A nanobody against a DUF551 domain protein

A proline, preceded by a glycine, ends a charged loop in the target, a DUF551 domain-containing protein from the Patescibacteria group. Neighbouring strands, further loops and a glutamate-rich helical stretch complete the site. All structures and binding effects described here come from prediction, and none has been measured.

Target sequence: MIVPKINDWVAYRDRSDGPGKVVAVDKKKEMFTADFLTEPDYENPSVGSPERSGWLSFSEIEYIISEPKKIAELEKEYSNST

Starting nanobody: EVQLVESGGGLVQAGGSLRLSCAASGFTSSGSKMTWYRQAPGKEREWVAAIIAGVFERYADSVKGRFTISRDNSKNTVYLQMNSLKPEDTAVYYCNVGIRVEKGVFEHYWGQGTQVTVSS

This is the structural model for those sequences.
């Protein structure tokens, strides 16, 4: 089972819209929250920030993005979105 | 002016391979989301694969393990490598780019499409 850390970038099974940057972890409940790089909802176009999730299970994490160059590009996109 | 030109479609036998290209011009954002869709006759357009920030790839379940999306940042081109093709993959394939034009505002652009036909 993959256990995320705060600031990890995770690929999550049900989120086809982008990876999530982990913002909180509850190891006892095996759950986390993350900010997902998503396109804004067309019904709410003024929202350009990453989308903060509710609590998500560790069991649906596909993988943690570990390549430094990929992380750097994701951090750049995250900074531009906030 | 943003332009997307798909190429690489054609006729191929089941089990074969094709490589589609989507050449993009008229924008300079490296953070764009580029997506492949497909549409078979009489069916709704279906999401196939996406690449986000040039580095994060996602696939529809129906194509996982067979298709690979990639981006060549030096050419501003996205590729879709399609292996182990099935007759069910027959469709017009479209690329789409979402470009951030202002804070919280995205514009989407579509290519003309490229036909892929897989014979049994």
């Amino acid at each position: 089972m993959i256990v995320p850390k705060i600031n990890d970038w995770v690929a999550y099974r049900d989120r086809s819209d982008g990876p999530g940057k982990v913002v909180a972890v509850d190891k006892k409940k095996e759950m986390f929250t993350a900010d997902f790089l998503t396109e804004p909802d067309y019904e709410n176009p003024s929202v350009g920030s990453p989308e903060r999730s509710g609590w998500l299970s560790f069991s649906e994490i596909e993988y943690i993005i570990s390549e430094p160059k990929k992380i750097a590009e994701l951090e750049k996109e995250y900074s531009n979105s906030t | 002016e943003v332009q997307l030109v798909e190429s690489g479609g054609g006729l191929v036998q089941a089990g074969g391979s094709l490589r589609l290209s989507c050449a993009a011009s008229g924008f300079t954002s490296s953070g764009s989301k580029m997506t492949w869709y497909r549409q078979a006759p009489g069916k709704e357009r279906e999401w196939v694969a996406a690449i986000i920030a040039g580095v994060f790839e996602r696939y529809a379940d129906s194509v996982k393990g067979r298709f690979t999306i990639s981006r060549d940042n030096s050419k501003n081109t996205v590729y879709l490598q399609m292996n182990s093709l099935k007759p069910e993959d027959t469709a017009v394939y479209y690329c789409n780019v979402g470009i951030r034009v202002e804070k919280g505002v995205f514009e989407h652009y579509w290519g003309q499409g490229t036909q892929v036909t897989v014979s049994s």

Numbering runs sequentially along each chain and follows no antibody scheme. The starting binder rests Val55 against the target helix, Phe56 against target Pro19 and its surroundings, and Arg58 beside target Glu62. Each step alters the binder and is compared with the reference, the best design up to that point.

Step 1 combines Ile52Gln and Phe56Leu in CDR2, and predicted binding is weaker. In the reference, Ile52 grazes target Ser16, Asp17 and Gly18, while Phe56 covers target Ala11, Gly18, Pro19 and Ile65. The variant cannot be placed reliably on the target, so its contacts are unknown, and neither replacement can be blamed alone.

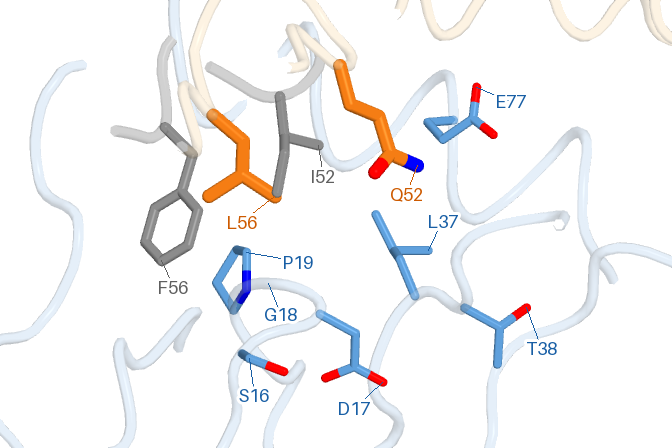
Ile52Gln and Phe56Leu near target Gly18, Pro19 and Leu37, with old side chains gray, new ones orange and target residues blue. The close-ups each come from a single predicted structure, whose polar contacts are dashed; the text goes by what most predictions agree on, which may be fewer bonds.

Step 2 pairs Ala53Leu with Val55Trp, also in CDR2, for a large predicted gain. Ala53 hardly reaches the target helix, whereas Leu53 lies against its Glu73 and Glu77. Trp55 keeps the valine's packing with target Lys70 and Leu74, extends to Ile65 and hydrogen bonds to Glu73. The larger side chains probably fill space along the helix, though their separate shares are unknown. Both enter the reference.

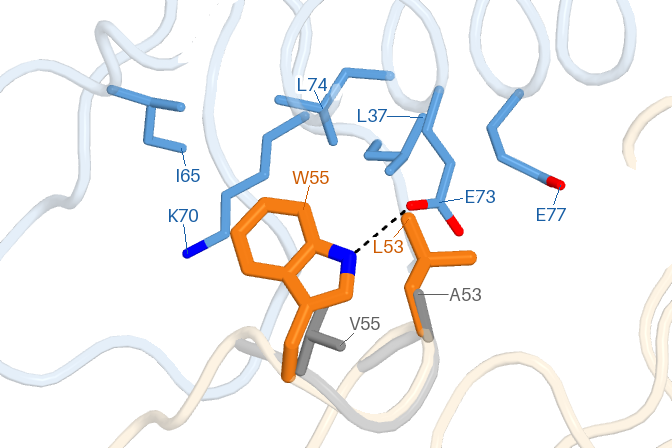
Ala53Leu and Val55Trp near target Ile65, Lys70, Glu73, Leu74 and Glu77, with the old binder laid onto the new pose.

Step 3, Asn96Tyr at the base of CDR3, is predicted to destabilize the complex. The asparagine only brushes target Tyr42, and the tyrosine hydrogen bonds to the backbone of target Pro40. However, binder Lys33 loses its packing with target Ser16 and Thr38 and its bond to the Glu39 backbone, which may outweigh the new bond.

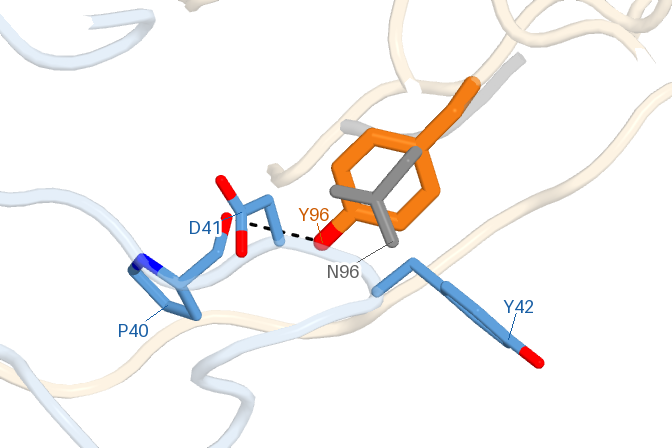
Asn96Tyr beside target Pro40, Asp41 and Tyr42.

Step 4 makes Leu53Pro in CDR2, and the predicted loss is large. Leucine's contact with target Glu73 and Glu77 gives way to a model with no trustworthy placement. Proline restricts the backbone and lacks an amide hydrogen, so it may distort the loop as well as shorten its reach.

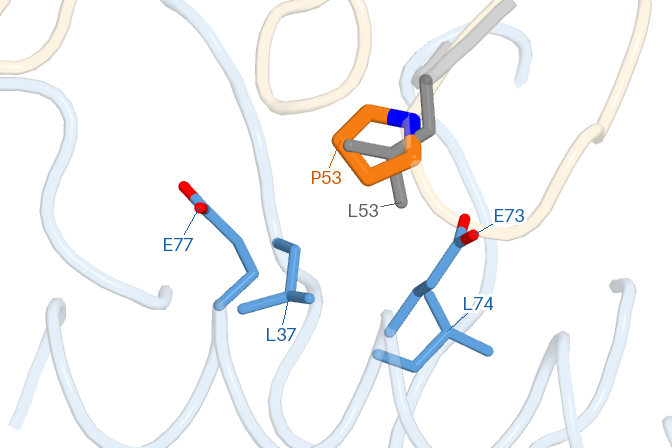
Leu53Pro near target Leu37, Glu73, Leu74 and Glu77.

In step 5, Trp55Thr in CDR2 makes predicted binding much weaker. Threonine just skims target Lys70 and Glu73, giving up tryptophan's hydrogen bond and its packing with Ile65 and Leu74. Binder Leu53 also loses target Glu73. A short side chain apparently cannot span this surface.

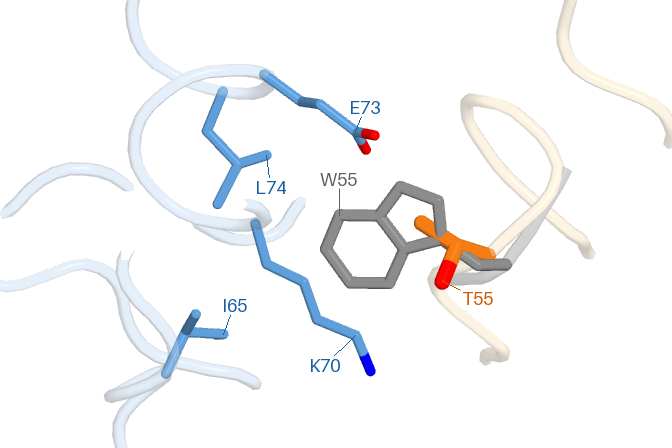
Trp55Thr among target Ile65, Lys70, Glu73 and Leu74.

Step 6 tries the CDR2 replacement Phe56Leu alone and gives a predicted loss. Leucine retains target Pro19 and Ile65 but lets go of Ala11, Gly18 and Tyr63. Being hydrophobic seems insufficient here, since a flat ring can lie across more of the glycine and proline surface.

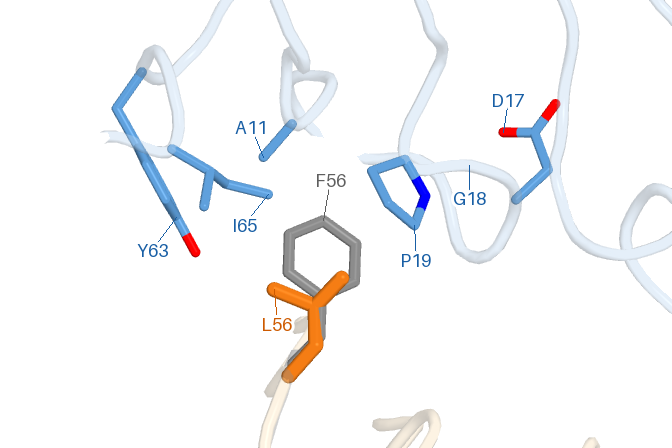
Phe56Leu near target Ala11, Gly18, Pro19, Tyr63 and Ile65.

With Val105Ile in CDR3, step 7 leaves predicted binding about the same. Valine has only a glancing contact with target Gly48, and isoleucine finds no lasting partner. The extra carbon seems to have nothing to fill, and the reference keeps valine.

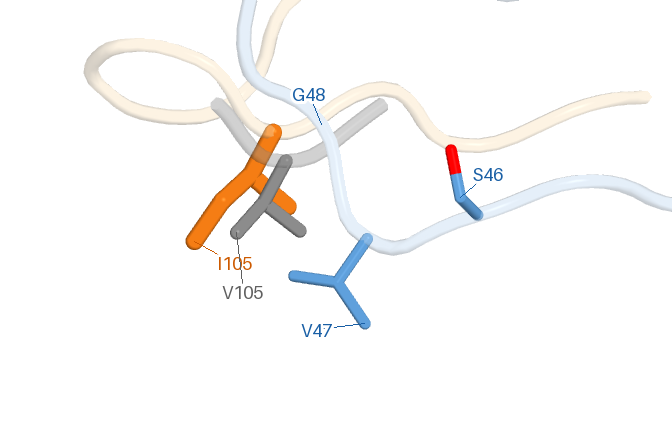
Val105Ile beside target Ser46, Val47 and Gly48.

Step 8 tests Ile52Gln by itself in CDR2, and predicted binding is weaker. Isoleucine sits against target Gly18, while glutamine stays only loosely near Asp17, Gly18 and Leu37. Binder Lys33 again loses contacts with target Ser16, Thr38 and Glu39. The amide gains no hydrogen bond, suggesting that this spot prefers nonpolar packing.

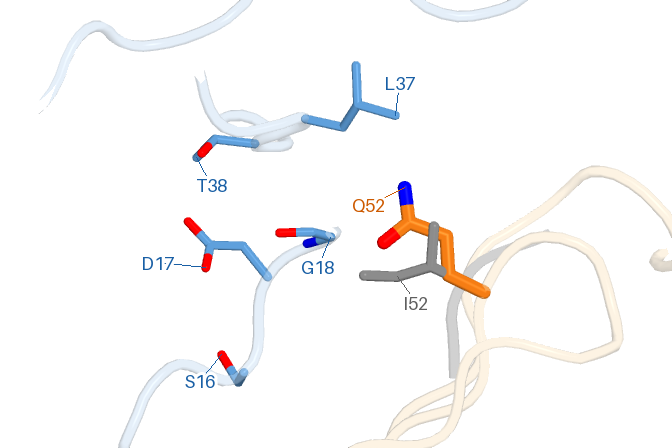
Ile52Gln near target Asp17, Gly18 and Leu37.

Step 9, Leu53Arg in CDR2, is predicted to destabilize the complex greatly. Arginine keeps leucine's contact with target Glu73 and turns the packing against Glu77 into a salt bridge. Elsewhere, binder Lys33 loses packing with target Ser16 and Thr38, and binder Phe56 with target Tyr63. These shifts may contribute, but the contacts do not fully explain so large a loss. Charge pairing alone is a poor guide here.

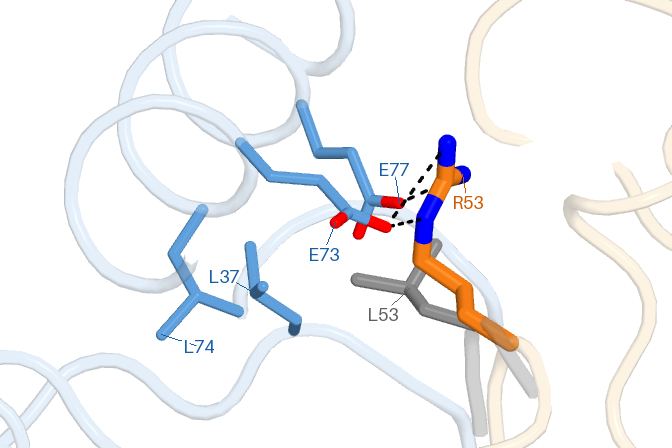
Leu53Arg beside target Glu73, Leu74 and Glu77.

Step 10 introduces Ile52Gly in CDR2, with a large predicted loss. The side chain that met target Gly18 is gone, and the binder's position becomes uncertain. Glycine may both leave a gap and make the loop too flexible.

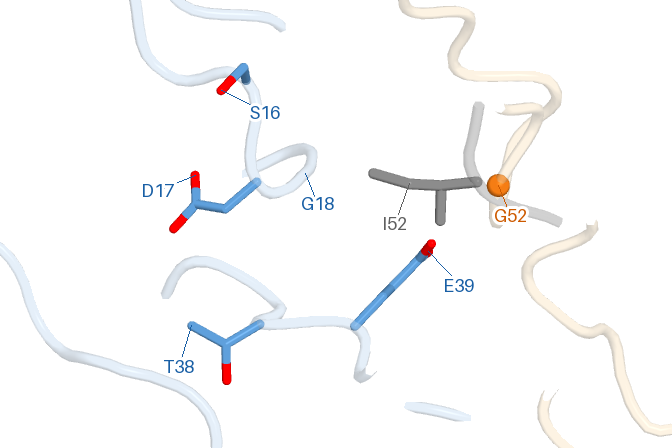
Ile52Gly near target Ser16, Asp17, Gly18 and Thr38.

Step 11 joins Lys33Tyr in CDR1 with Phe106Tyr in CDR3, and the pair is predicted to destabilize the complex. Lys33 hydrogen bonds to target Ser16 and the Glu39 backbone, whereas Tyr33 only lies against Thr38 and Pro40. Binder residue 106 trades packing with target Glu39 for contact with Pro40 and a hydrogen bond to Glu77. Losing the lysine's bonds is a plausible cause, but neither replacement is isolated.

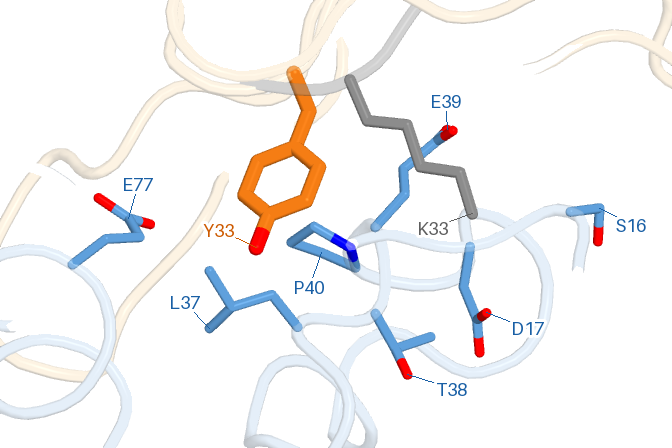
Lys33Tyr near target Ser16, Thr38, Glu39 and Pro40.

In step 12, Ile52Phe in CDR2 brings a predicted gain. Where isoleucine meets target Gly18, the ring reaches Pro19, Leu37 and Thr38, although binder Lys33 and Phe56 give up packing with target Ser16 and Tyr63, respectively. Together with the glutamine and glycine results, this suggests a space suited to nonpolar bulk. Phe52 joins the reference.

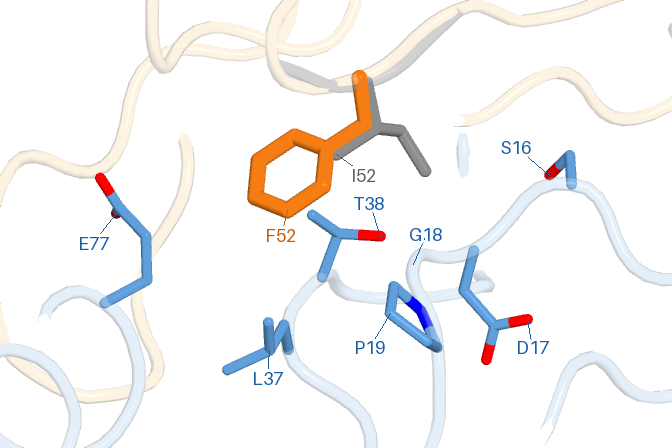
Ile52Phe among target Gly18, Pro19, Leu37 and Thr38.

Step 13 combines Val105His and His108Tyr in CDR3, with no clear change in predicted binding. His105, like valine, merely brushes the loop around target Gly48. Binder residue 108 moves from target Tyr42 to Glu39 and Pro45, hydrogen bonding to Glu39. This may be an even exchange of contacts, and neither replacement is kept.

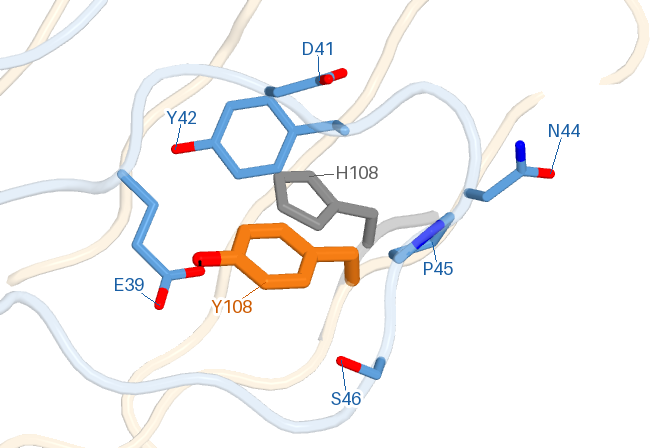
His108Tyr near target Glu39, Tyr42 and Pro45.

After Phe56Ile in CDR2, step 14, predicted binding is much weaker. Isoleucine holds only target Pro19, losing Ala11, Gly18 and Ile65, and binder Phe52 also slips off Pro19. As with leucine, an aliphatic chain covers less than the ring, and branching next to the backbone may worsen the fit.

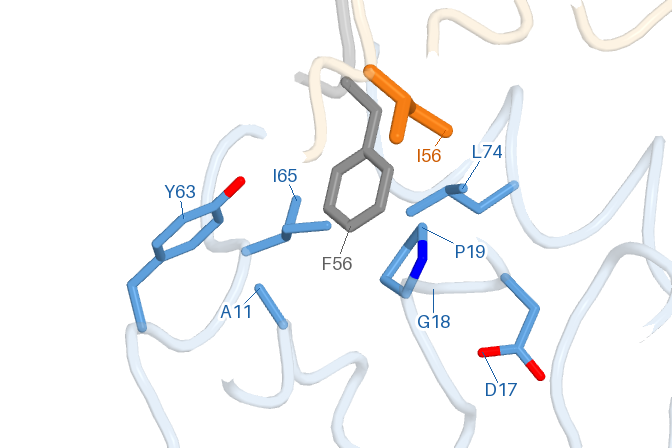
Phe56Ile near target Ala11, Gly18, Pro19 and Ile65.

Step 15, Phe106Met in CDR3, is predicted to be roughly neutral. Phenylalanine rests against target Glu39, while methionine drifts toward Ser46 and Val47 with little contact. This ring therefore seems to contribute little, though it stays in the reference.

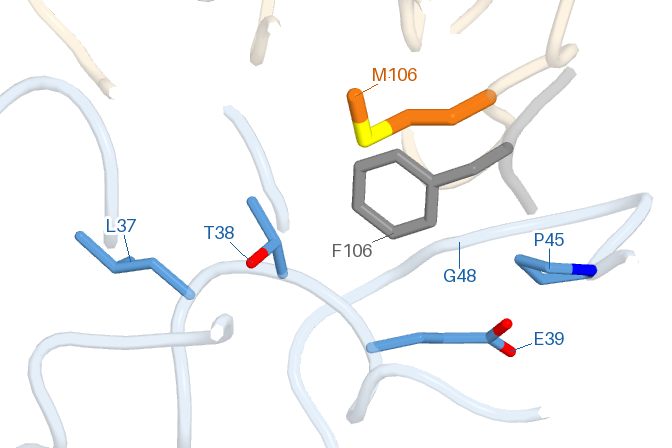
Phe106Met near target Glu39, Pro45 and Gly48.

Step 16 makes Trp55Gln in CDR2, and a large predicted loss follows. Glutamine preserves the hydrogen bond to target Glu73 and contact with Lys70, but abandons Ile65 and Leu74. Binder Phe52 and Phe56 also lose some of their packing. Read alongside threonine, this suggests that tryptophan's value lies mainly in its broad nonpolar surface.

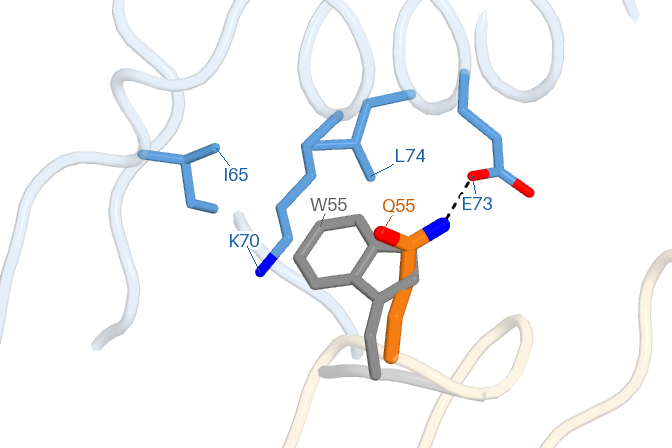
Trp55Gln among target Ile65, Lys70, Glu73 and Leu74.

Step 17, Arg58Gln in CDR2, is predicted to stabilize the complex. Arginine forms a salt bridge with target Glu62 and hydrogen bonds to the backbone of Tyr12 and Arg15. Glutamine instead bonds to the target backbone at Ser16, Asp17 and Gly18, lying against Ser16 and Gly18. Binder Lys33 gains a hydrogen bond to target Thr38, and binder Phe52 reaches target Glu77. The shorter amide, both donor and acceptor, probably matches this loop well enough to outweigh the lost salt bridge. Gln58 is retained.

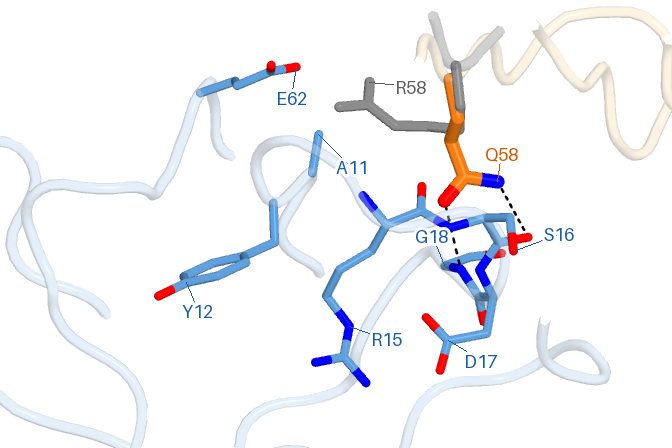
Arg58Gln near target Arg15, Ser16, Asp17, Gly18 and Glu62.

The best design overall carries Ile52Phe, Ala53Leu, Val55Trp and Arg58Gln. Its interface is modelled with confidence, and its predicted binding is much stronger than that of the start.

Final nanobody: EVQLVESGGGLVQAGGSLRLSCAASGFTSSGSKMTWYRQAPGKEREWVAAIFLGWFEQYADSVKGRFTISRDNSKNTVYLQMNSLKPEDTAVYYCNVGIRVEKGVFEHYWGQGTQVTVSS

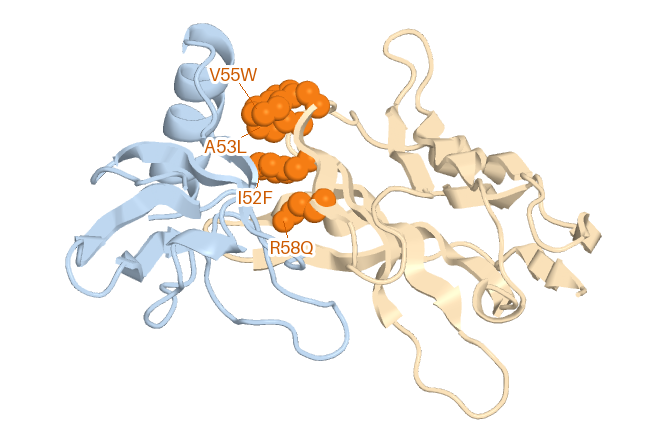
The final complex, with the target pale blue, the binder pale orange and side chains that differ from the start as orange spheres.

Against this target, the predictions favor an interface carried by CDR2. They favor phenylalanines at binder positions 52 and 56, both meeting target Pro19, and tryptophan at 55, spanning target Ile65, Lys70 and Leu74 while bonding to Glu73. Leucine is preferred at binder 53, along target Glu73 and Glu77, and glutamine at 58, against the target backbone from Ser16 to Gly18. Binder Lys33 appears worth keeping, though it is never replaced alone, while the CDR3 changes at 105, 106 and 108 bring no predicted benefit.

In the binder, the predictions argue against glycine or glutamine at 52, proline or arginine at 53, smaller polar residues at 55, aliphatic substitutes at 56 and tyrosine at 96. Broad packing and well-matched backbone hydrogen bonds appear to count for more here than salt bridges to the target's glutamates.